# Reading a nanobody interface with YedF

The target is YedF, a sulfurtransferase-like selenium metabolism protein from Fusobacterium, shown here as a sequence that may cover just one domain. The site spans helices and loops, mixing hydrophobic, aromatic and charged side chains.

Target: MHKENRFIAEIEGIFDRKILEEANNISFICTSLSIGSDRQLGKVLLETYIYTLSELEFLPKNIILFNEAVLLTLPISDCCLYLKRLQDRGVEILVCDTSASYYDIVKKMQVGKLIGMKSIIEKQLGATKLIHIS

Starting nanobody: QVKLQESGGGLVQPGESLTLSCAVSVRDFSDYSAGWYRQAPGKQREMVASIFPGDIILYLDSVKGRFTVSRDNTKNTVKLQMNSLKPEDTAIYYCNAGVYDEGEYFDYWGQGTQVTVSS

Predicted structure:
Amino acid sequence: MHKENRFIAEIEGIFDRKILEEANNISFICTSLSIGSDRQLGKVLLETYIYTLSELEFLPKNIILFNEAVLLTLPISDCCLYLKRLQDRGVEILVCDTSASYYDIVKKMQVGKLIGMKSIIEKQLGATKLIHIS
Amino acid sequence: QVKLQESGGGLVQPGESLTLSCAVSVRDFSDYSAGWYRQAPGKQREMVASIFPGDIILYLDSVKGRFTVSRDNTKNTVKLQMNSLKPEDTAIYYCNAGVYDEGEYFDYWGQGTQVTVSS
């Protein structure tokens, strides 16, 4: 039917635009100062990962920091500079407020903004792809 | 009222050692992050070494292997063992402690102790 086919095509056009918009809604999650169980190598791997991410042409929508990973926002961490670069390029650096309070870094973090658990979950539910750096 | 009292600063020769100590007048010190910052003349204050909850310790790269931070939660002290001191380590060293308490975050500082490494 002509009307039904036009209606389907309009819906498909809306979905195509929404898919393109959502293709850029990639959320990264980091919960540790290390990738993997070897803390010496894993520290270097995490630093290299975030550095390399900061150099890509394609950037995620946000990076969510949980647990001990909130310590990456401190100037003593090499990742702090890379996270600042990402933030300057429009990536949201989102710091779990519970984690930042636990580690006593609320007044010491040099990058990112505090975000509550409800908003973290809403960001994750709205992401088109969720990448866990682990 | 939270008070931080530093001790152990002084004048030393290159290659010598010093131990800084900080007494922290709080009830539940184990809940605190605690550590040391330093500020050289004309420079910004920088974190040197800190102990975070969960026994995570971070060091400034230039002091790794030479400095050791430790804490004693029964005596409410945080110490900085500084070995192989260099003229570049000359600064006022500040004790710092931070805590999340009753829905608020608090950050406390000592008055500082001078460390001078002669050139």

All structures and outcomes here come from model predictions, and none has been measured. Numbering is sequential along each chain, with no antibody scheme applied. Every mutation is in the nanobody, and each variant is built on the baseline, the best design so far, which changes only when a variant beats it.

## The CDR2 and CDR3 contacts

Q: What happens with F52P in CDR2 and Y105N in CDR3?

A: The pair is expected to reduce affinity sharply. F52 rests on the target's L71, L74, Y103 and I105, while Y105 lies against target D104 and K107. The variant cannot be placed reliably, and losing either ring could be responsible.

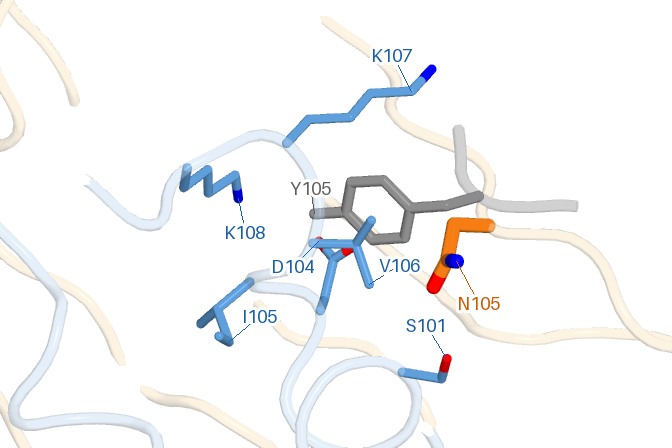
Y105N near target D104 and K107, with the old side chain gray, the new one orange and target residues blue. Each close-up shows one of several predicted models, with close polar atoms joined by dashes; some don't hold up in repeat predictions, and the text doesn't count them.

Q: What does P53K do in CDR2?

A: It is expected to enhance affinity greatly and becomes the baseline. Proline touches the target's Y102 and Y103, and lysine keeps only Y102. That alone explains little, but later models show K53 forming a salt bridge with target D104, a plausible source of the gain.

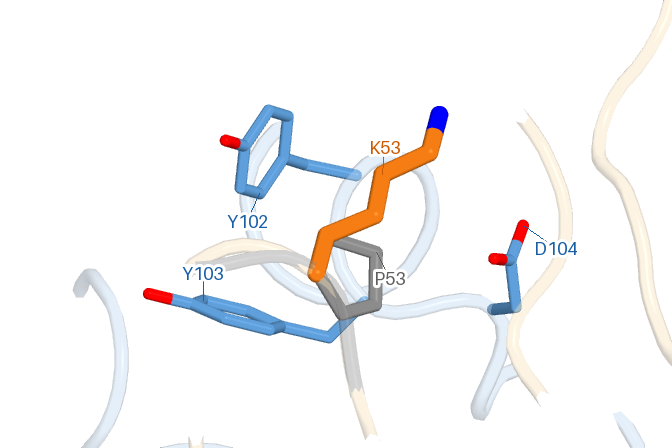
P53K beside target Y102, Y103 and D104.

Q: How does Y105F fare?

A: Predicted affinity holds about steady. Phenylalanine gives up hydrogen bonds to the target's S101 and K107 but still lies against V106 and K107, suggesting that the hydroxyl is dispensable.

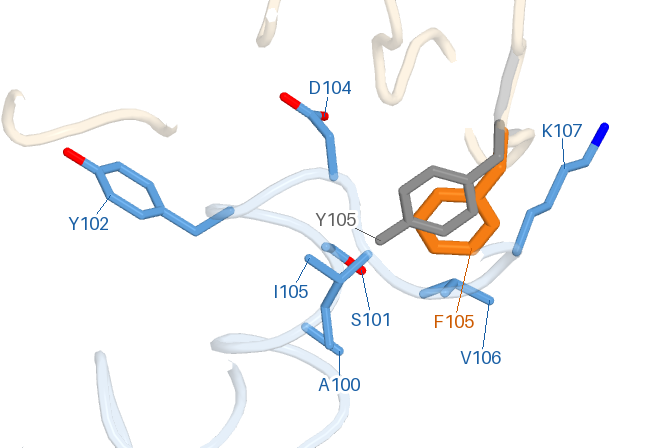
Y105F with target S101, D104, V106 and K107.

Q: What about Y59L in CDR2?

A: Little change in affinity is expected. Both side chains only graze the target's I76, so there is probably little at stake.

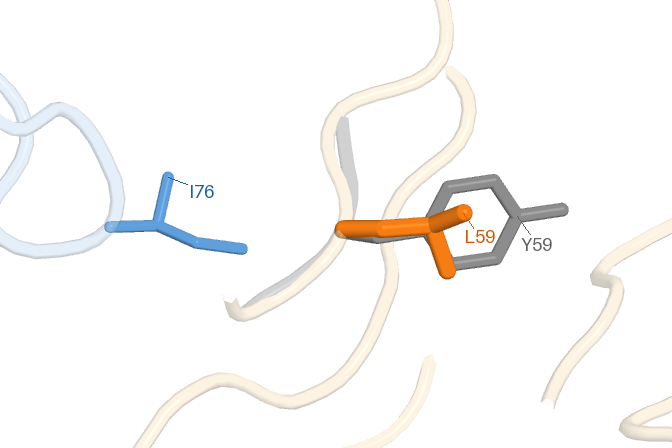
Y59L near target I76.

Q: What follows from Y100E in CDR3?

A: Affinity is expected to stay much the same. Glutamate loses the contact with target S101 but keeps the hydrogen bond to target D104, which comes from the nanobody's backbone and needs no particular side chain.

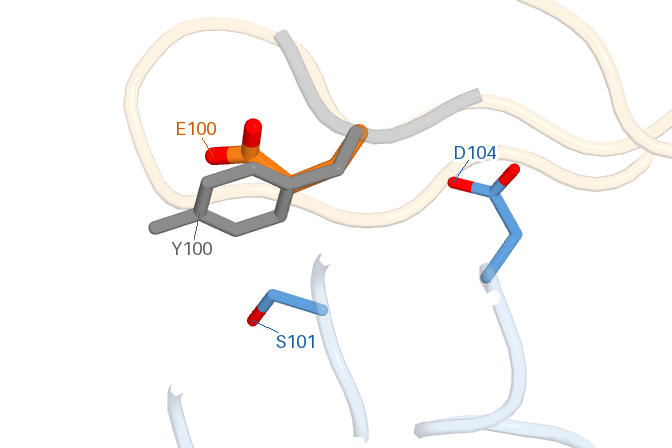
Y100E alongside target S101 and D104.

Q: How do K53L and the CDR3 mutation N96G work together?

A: A large reduction in affinity is expected. Leucine removes the charge beside target Y102, and glycine removes the side chain that hydrogen-bonds to target K108. No dependable pose emerges, and the two effects cannot be separated.

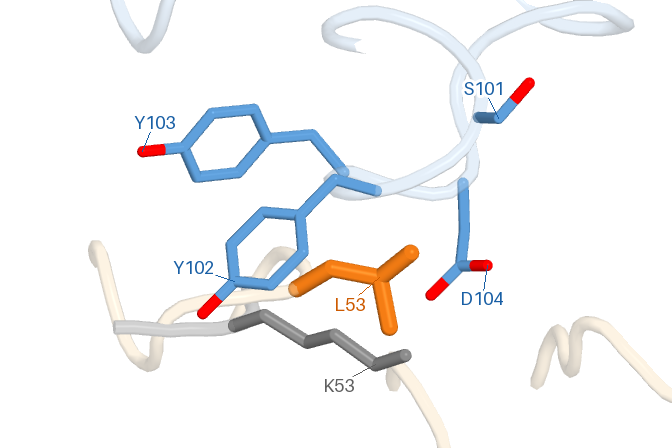
K53L near target Y102 and D104, with the variant overlaid on the earlier pose.

Q: And I56P in CDR2 with D107T in CDR3?

A: These are expected to reduce affinity severely, and the binding arrangement is uncertain. I56 normally sits against the target's E68, L71 and Y103, and D107 pairs with target K108. Proline may distort the loop, while threonine cannot make a salt bridge.

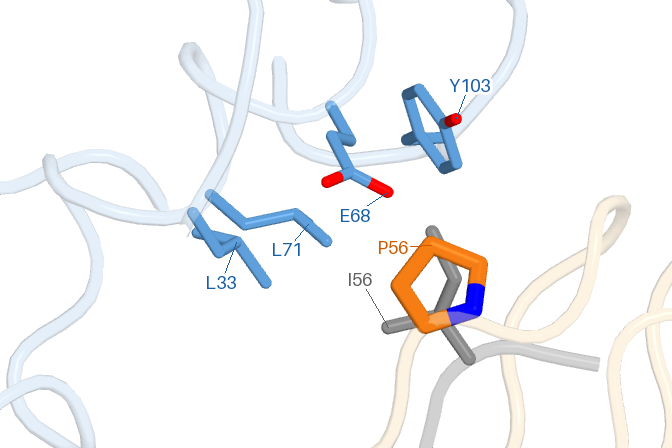
I56P among target L33, E68, L71 and Y103.

## Around target D104 and K108, and along CDR2

Q: What comes of G98F and Y100T in CDR3?

A: Together they are expected to enhance affinity, and both join K53 in the baseline. Glycine hardly reaches the target, whereas F98 lies against its D104 and K108. T100 retains tyrosine's contact with target S101 and the backbone bond to D104. Framework Y37 gains a hydrogen bond to K108, while Y105 loses its backbone bond to target K107. The added ring is a plausible cause, though neither mutation is tested alone.

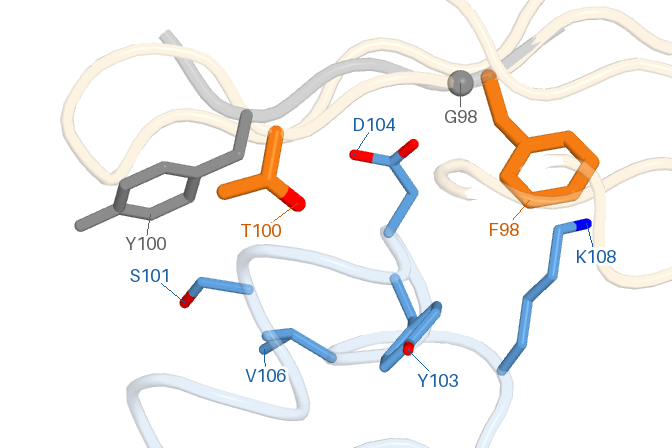
G98F and Y100T with target S101, D104 and K108.

Q: What is the effect of I56Y?

A: Affinity is expected to fall steeply. Tyrosine keeps isoleucine's partners, reaches target L33 and hydrogen-bonds to target E68. These contacts do not explain the loss, though the ring may be too bulky to sit comfortably.

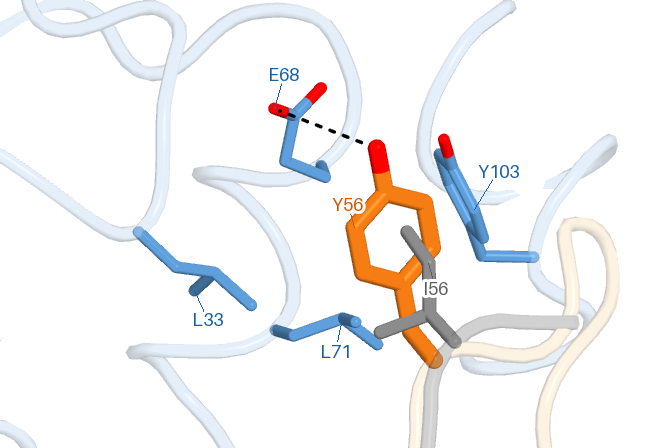
I56Y with target L33, E68, L71 and Y103.

Q: How do F98H and Y105L compare with the baseline?

A: They are expected to reduce affinity considerably. H98 still meets the target's D104 and K108, and L105 still meets K107. K53 and T100 gain hydrogen bonds, while CDR1's S33 stops resting on D104. A more polar ring at 98 or the missing ring at 105 may matter, but the contacts leave this open.

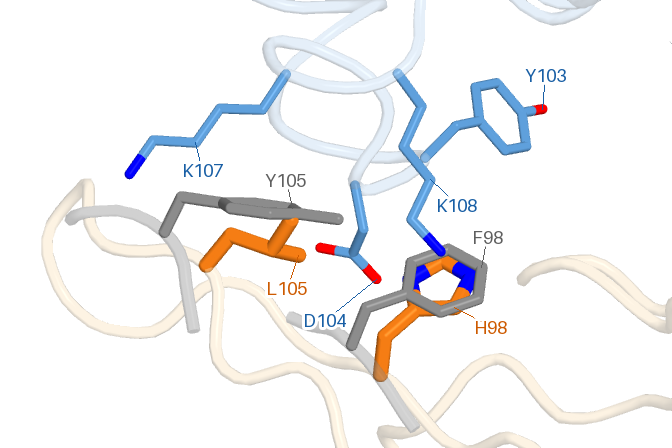
F98H and Y105L beside target D104, K107 and K108.

Q: What happens when K53I accompanies F98W?

A: Predicted affinity drops heavily, and the nanobody adopts a different pose. I53 has no lasting contact, forfeiting the target's Y102 and the D104 salt bridge. W98 leaves D104 and K108 for target D97, T98 and S101, hydrogen-bonding to the last. Lost charge or added bulk could drive the shift.

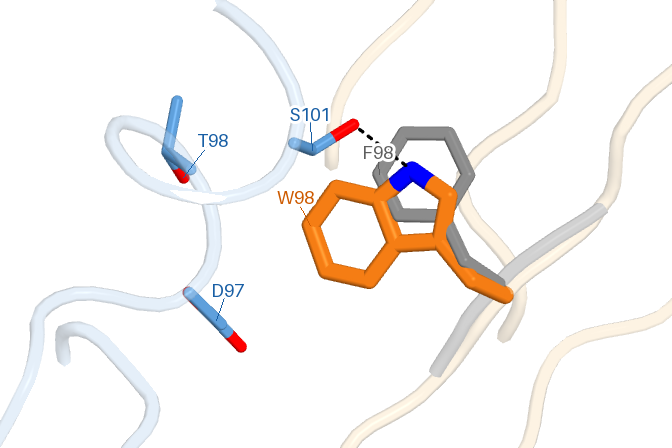
F98W near target D97, T98 and S101, with the old binder overlaid on the new pose.

## The patch at target L71, L74 and I76

Q: What do F52Y and L58I do in CDR2?

A: The expected result is greatly reduced affinity. Y52 keeps the target's L71, L74 and I105 and adds Y103, while I58 keeps L71 and I76. Nanobody L60 also reaches I76, but the salt bridge from D107 to target K108 disappears. A hydroxyl on this hydrophobic patch or altered branching may disturb the fit.

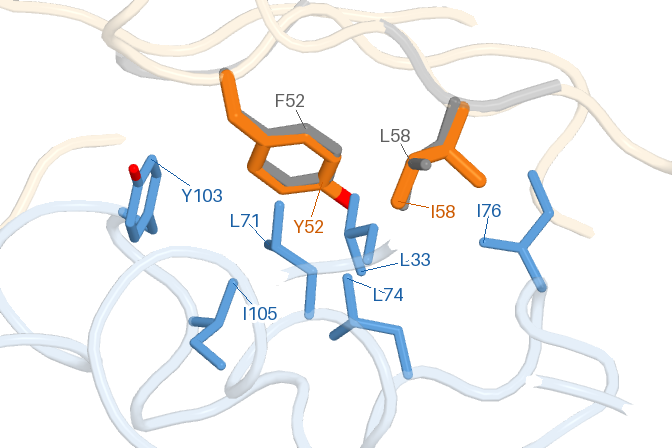
F52Y and L58I against target L71, L74, I76, Y103 and I105.

Q: How about L58Y with T100Y?

A: This combination is expected to reduce affinity strongly. Y58 adds target L33 and S77 to leucine's contacts, and Y100 adds target V106. Nanobody V99 and Y105 gain contacts too, but S33 stops resting on target D104 and D107 loses its salt bridge. Earlier baselines tolerate Y100, which casts suspicion on bulk at 58, although they lack F98.

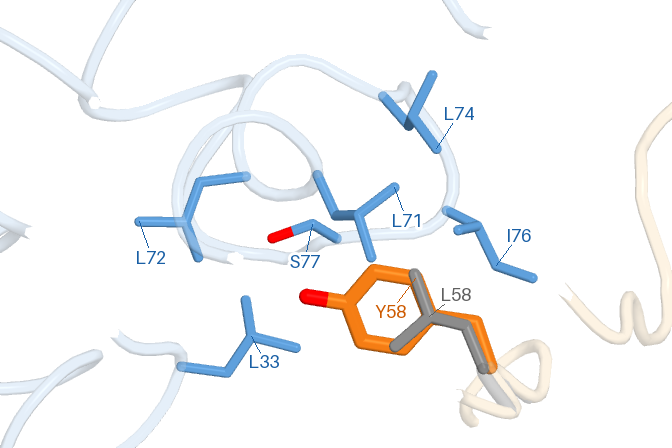
L58Y with target L33, L71, I76 and S77.

## The CDR3 contact with target K107

Q: What does Y105R bring?

A: A major loss of affinity is expected, with no trustworthy pose. Tyrosine lies along the target's K107, so arginine would put positive charge near both that lysine and K108. Repulsion and loss of the ring are reasonable explanations.

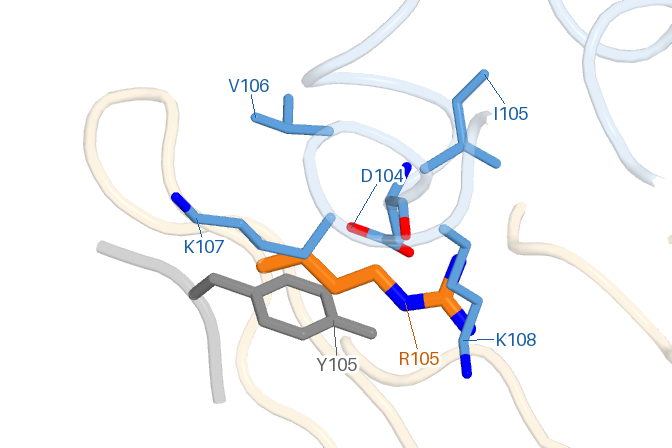
Y105R near target K107 and K108, with the variant overlaid on the earlier pose.

## CDR2 side chains and the CDR1 edge

Q: What is the outcome of L58A?

A: It is expected to reduce affinity. Alanine still touches target I76 but no longer reaches L71. Nanobody L60 picks up I76, apparently without making up for the lost hydrophobic contact.

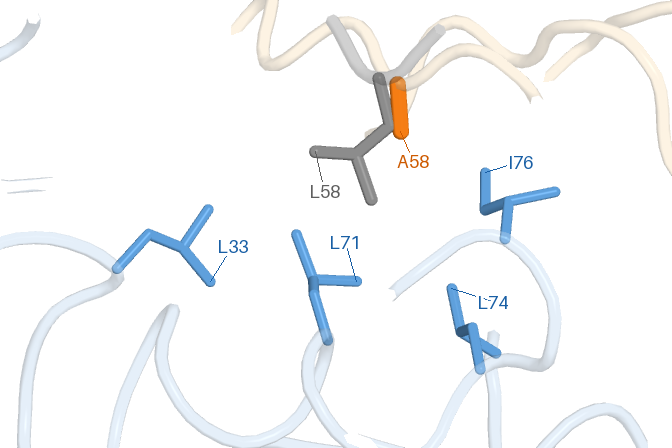
L58A beside target L71 and I76.

Q: Where does I56T leave things?

A: Expected affinity is roughly unchanged. Threonine keeps the target's E68 and L71, loses Y103 and hydrogen-bonds to E68. Tyrosine makes such a bond too, so threonine's compact, branched shape is the likelier reason it is tolerated.

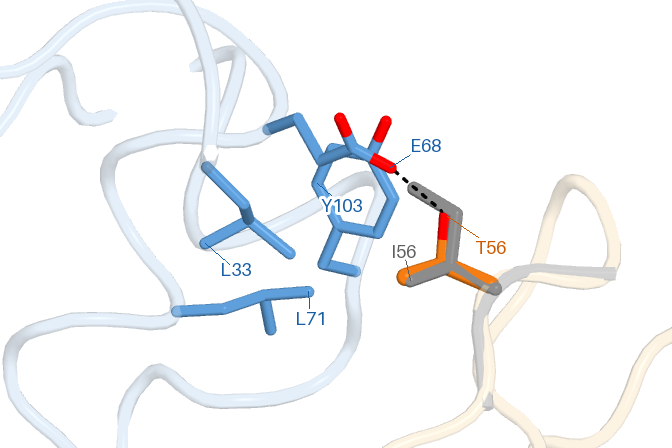
I56T among target E68, L71 and Y103.

Q: What does D31H do in CDR1?

A: No real shift in affinity is expected. Aspartate only brushes target D104, and histidine makes no consistent contact, while nanobody V99 comes to touch D104. Position 31 appears peripheral.

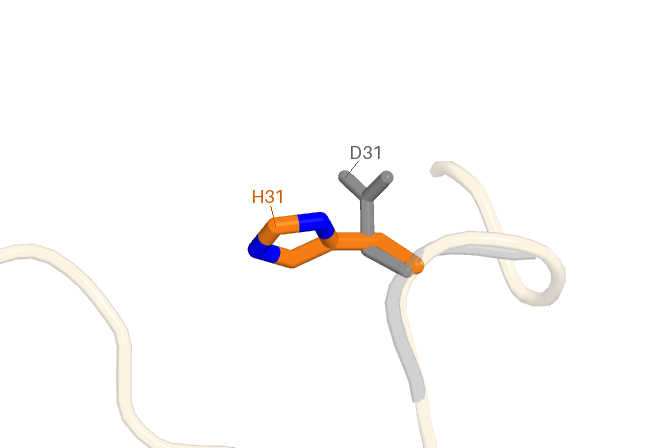
D31H, with no target residue close enough to draw.

## What this target wants

The best design carries P53K, G98F and Y100T. It is expected to enhance affinity greatly over the start, and its interface is modelled with confidence.

Final nanobody: QVKLQESGGGLVQPGESLTLSCAVSVRDFSDYSAGWYRQAPGKQREMVASIFKGDIILYLDSVKGRFTVSRDNTKNTVKLQMNSLKPEDTAIYYCNAFVTDEGEYFDYWGQGTQVTVSS

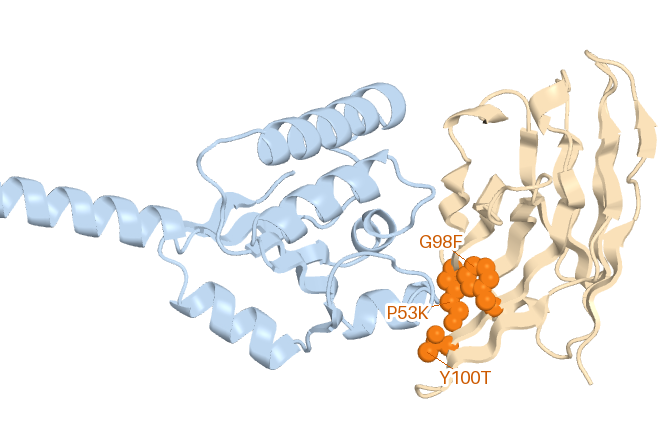
The final complex, with the target pale blue, the nanobody pale orange and the side chains that differ from the start as orange spheres.

The predictions favor hydrophobic side chains of the right size on the target's L71, L74 and I76 patch: F52, L58 and a compact isoleucine or threonine at 56. Near target D104, they favor lysine at 53, alongside hydrogen bonds from S33 and the backbone at 100.

The target's lysines appear to suit rings and polar partners. F98 lies against D104 and K108, while Y37, N96 and D107 bond to K108. Tyrosine at 105 rests on K107, and phenylalanine does about as well on an earlier baseline. Nanobody positions 31, 59 and 100 tolerate some variation.

The predictions argue against tyrosine at 56, alanine at 58 and arginine at 105. Proline in CDR2 at 52 or 56, and replacement of K53 or F98, also look risky, though that evidence comes only from paired mutations. Extra contacts alone do not ensure better predicted affinity.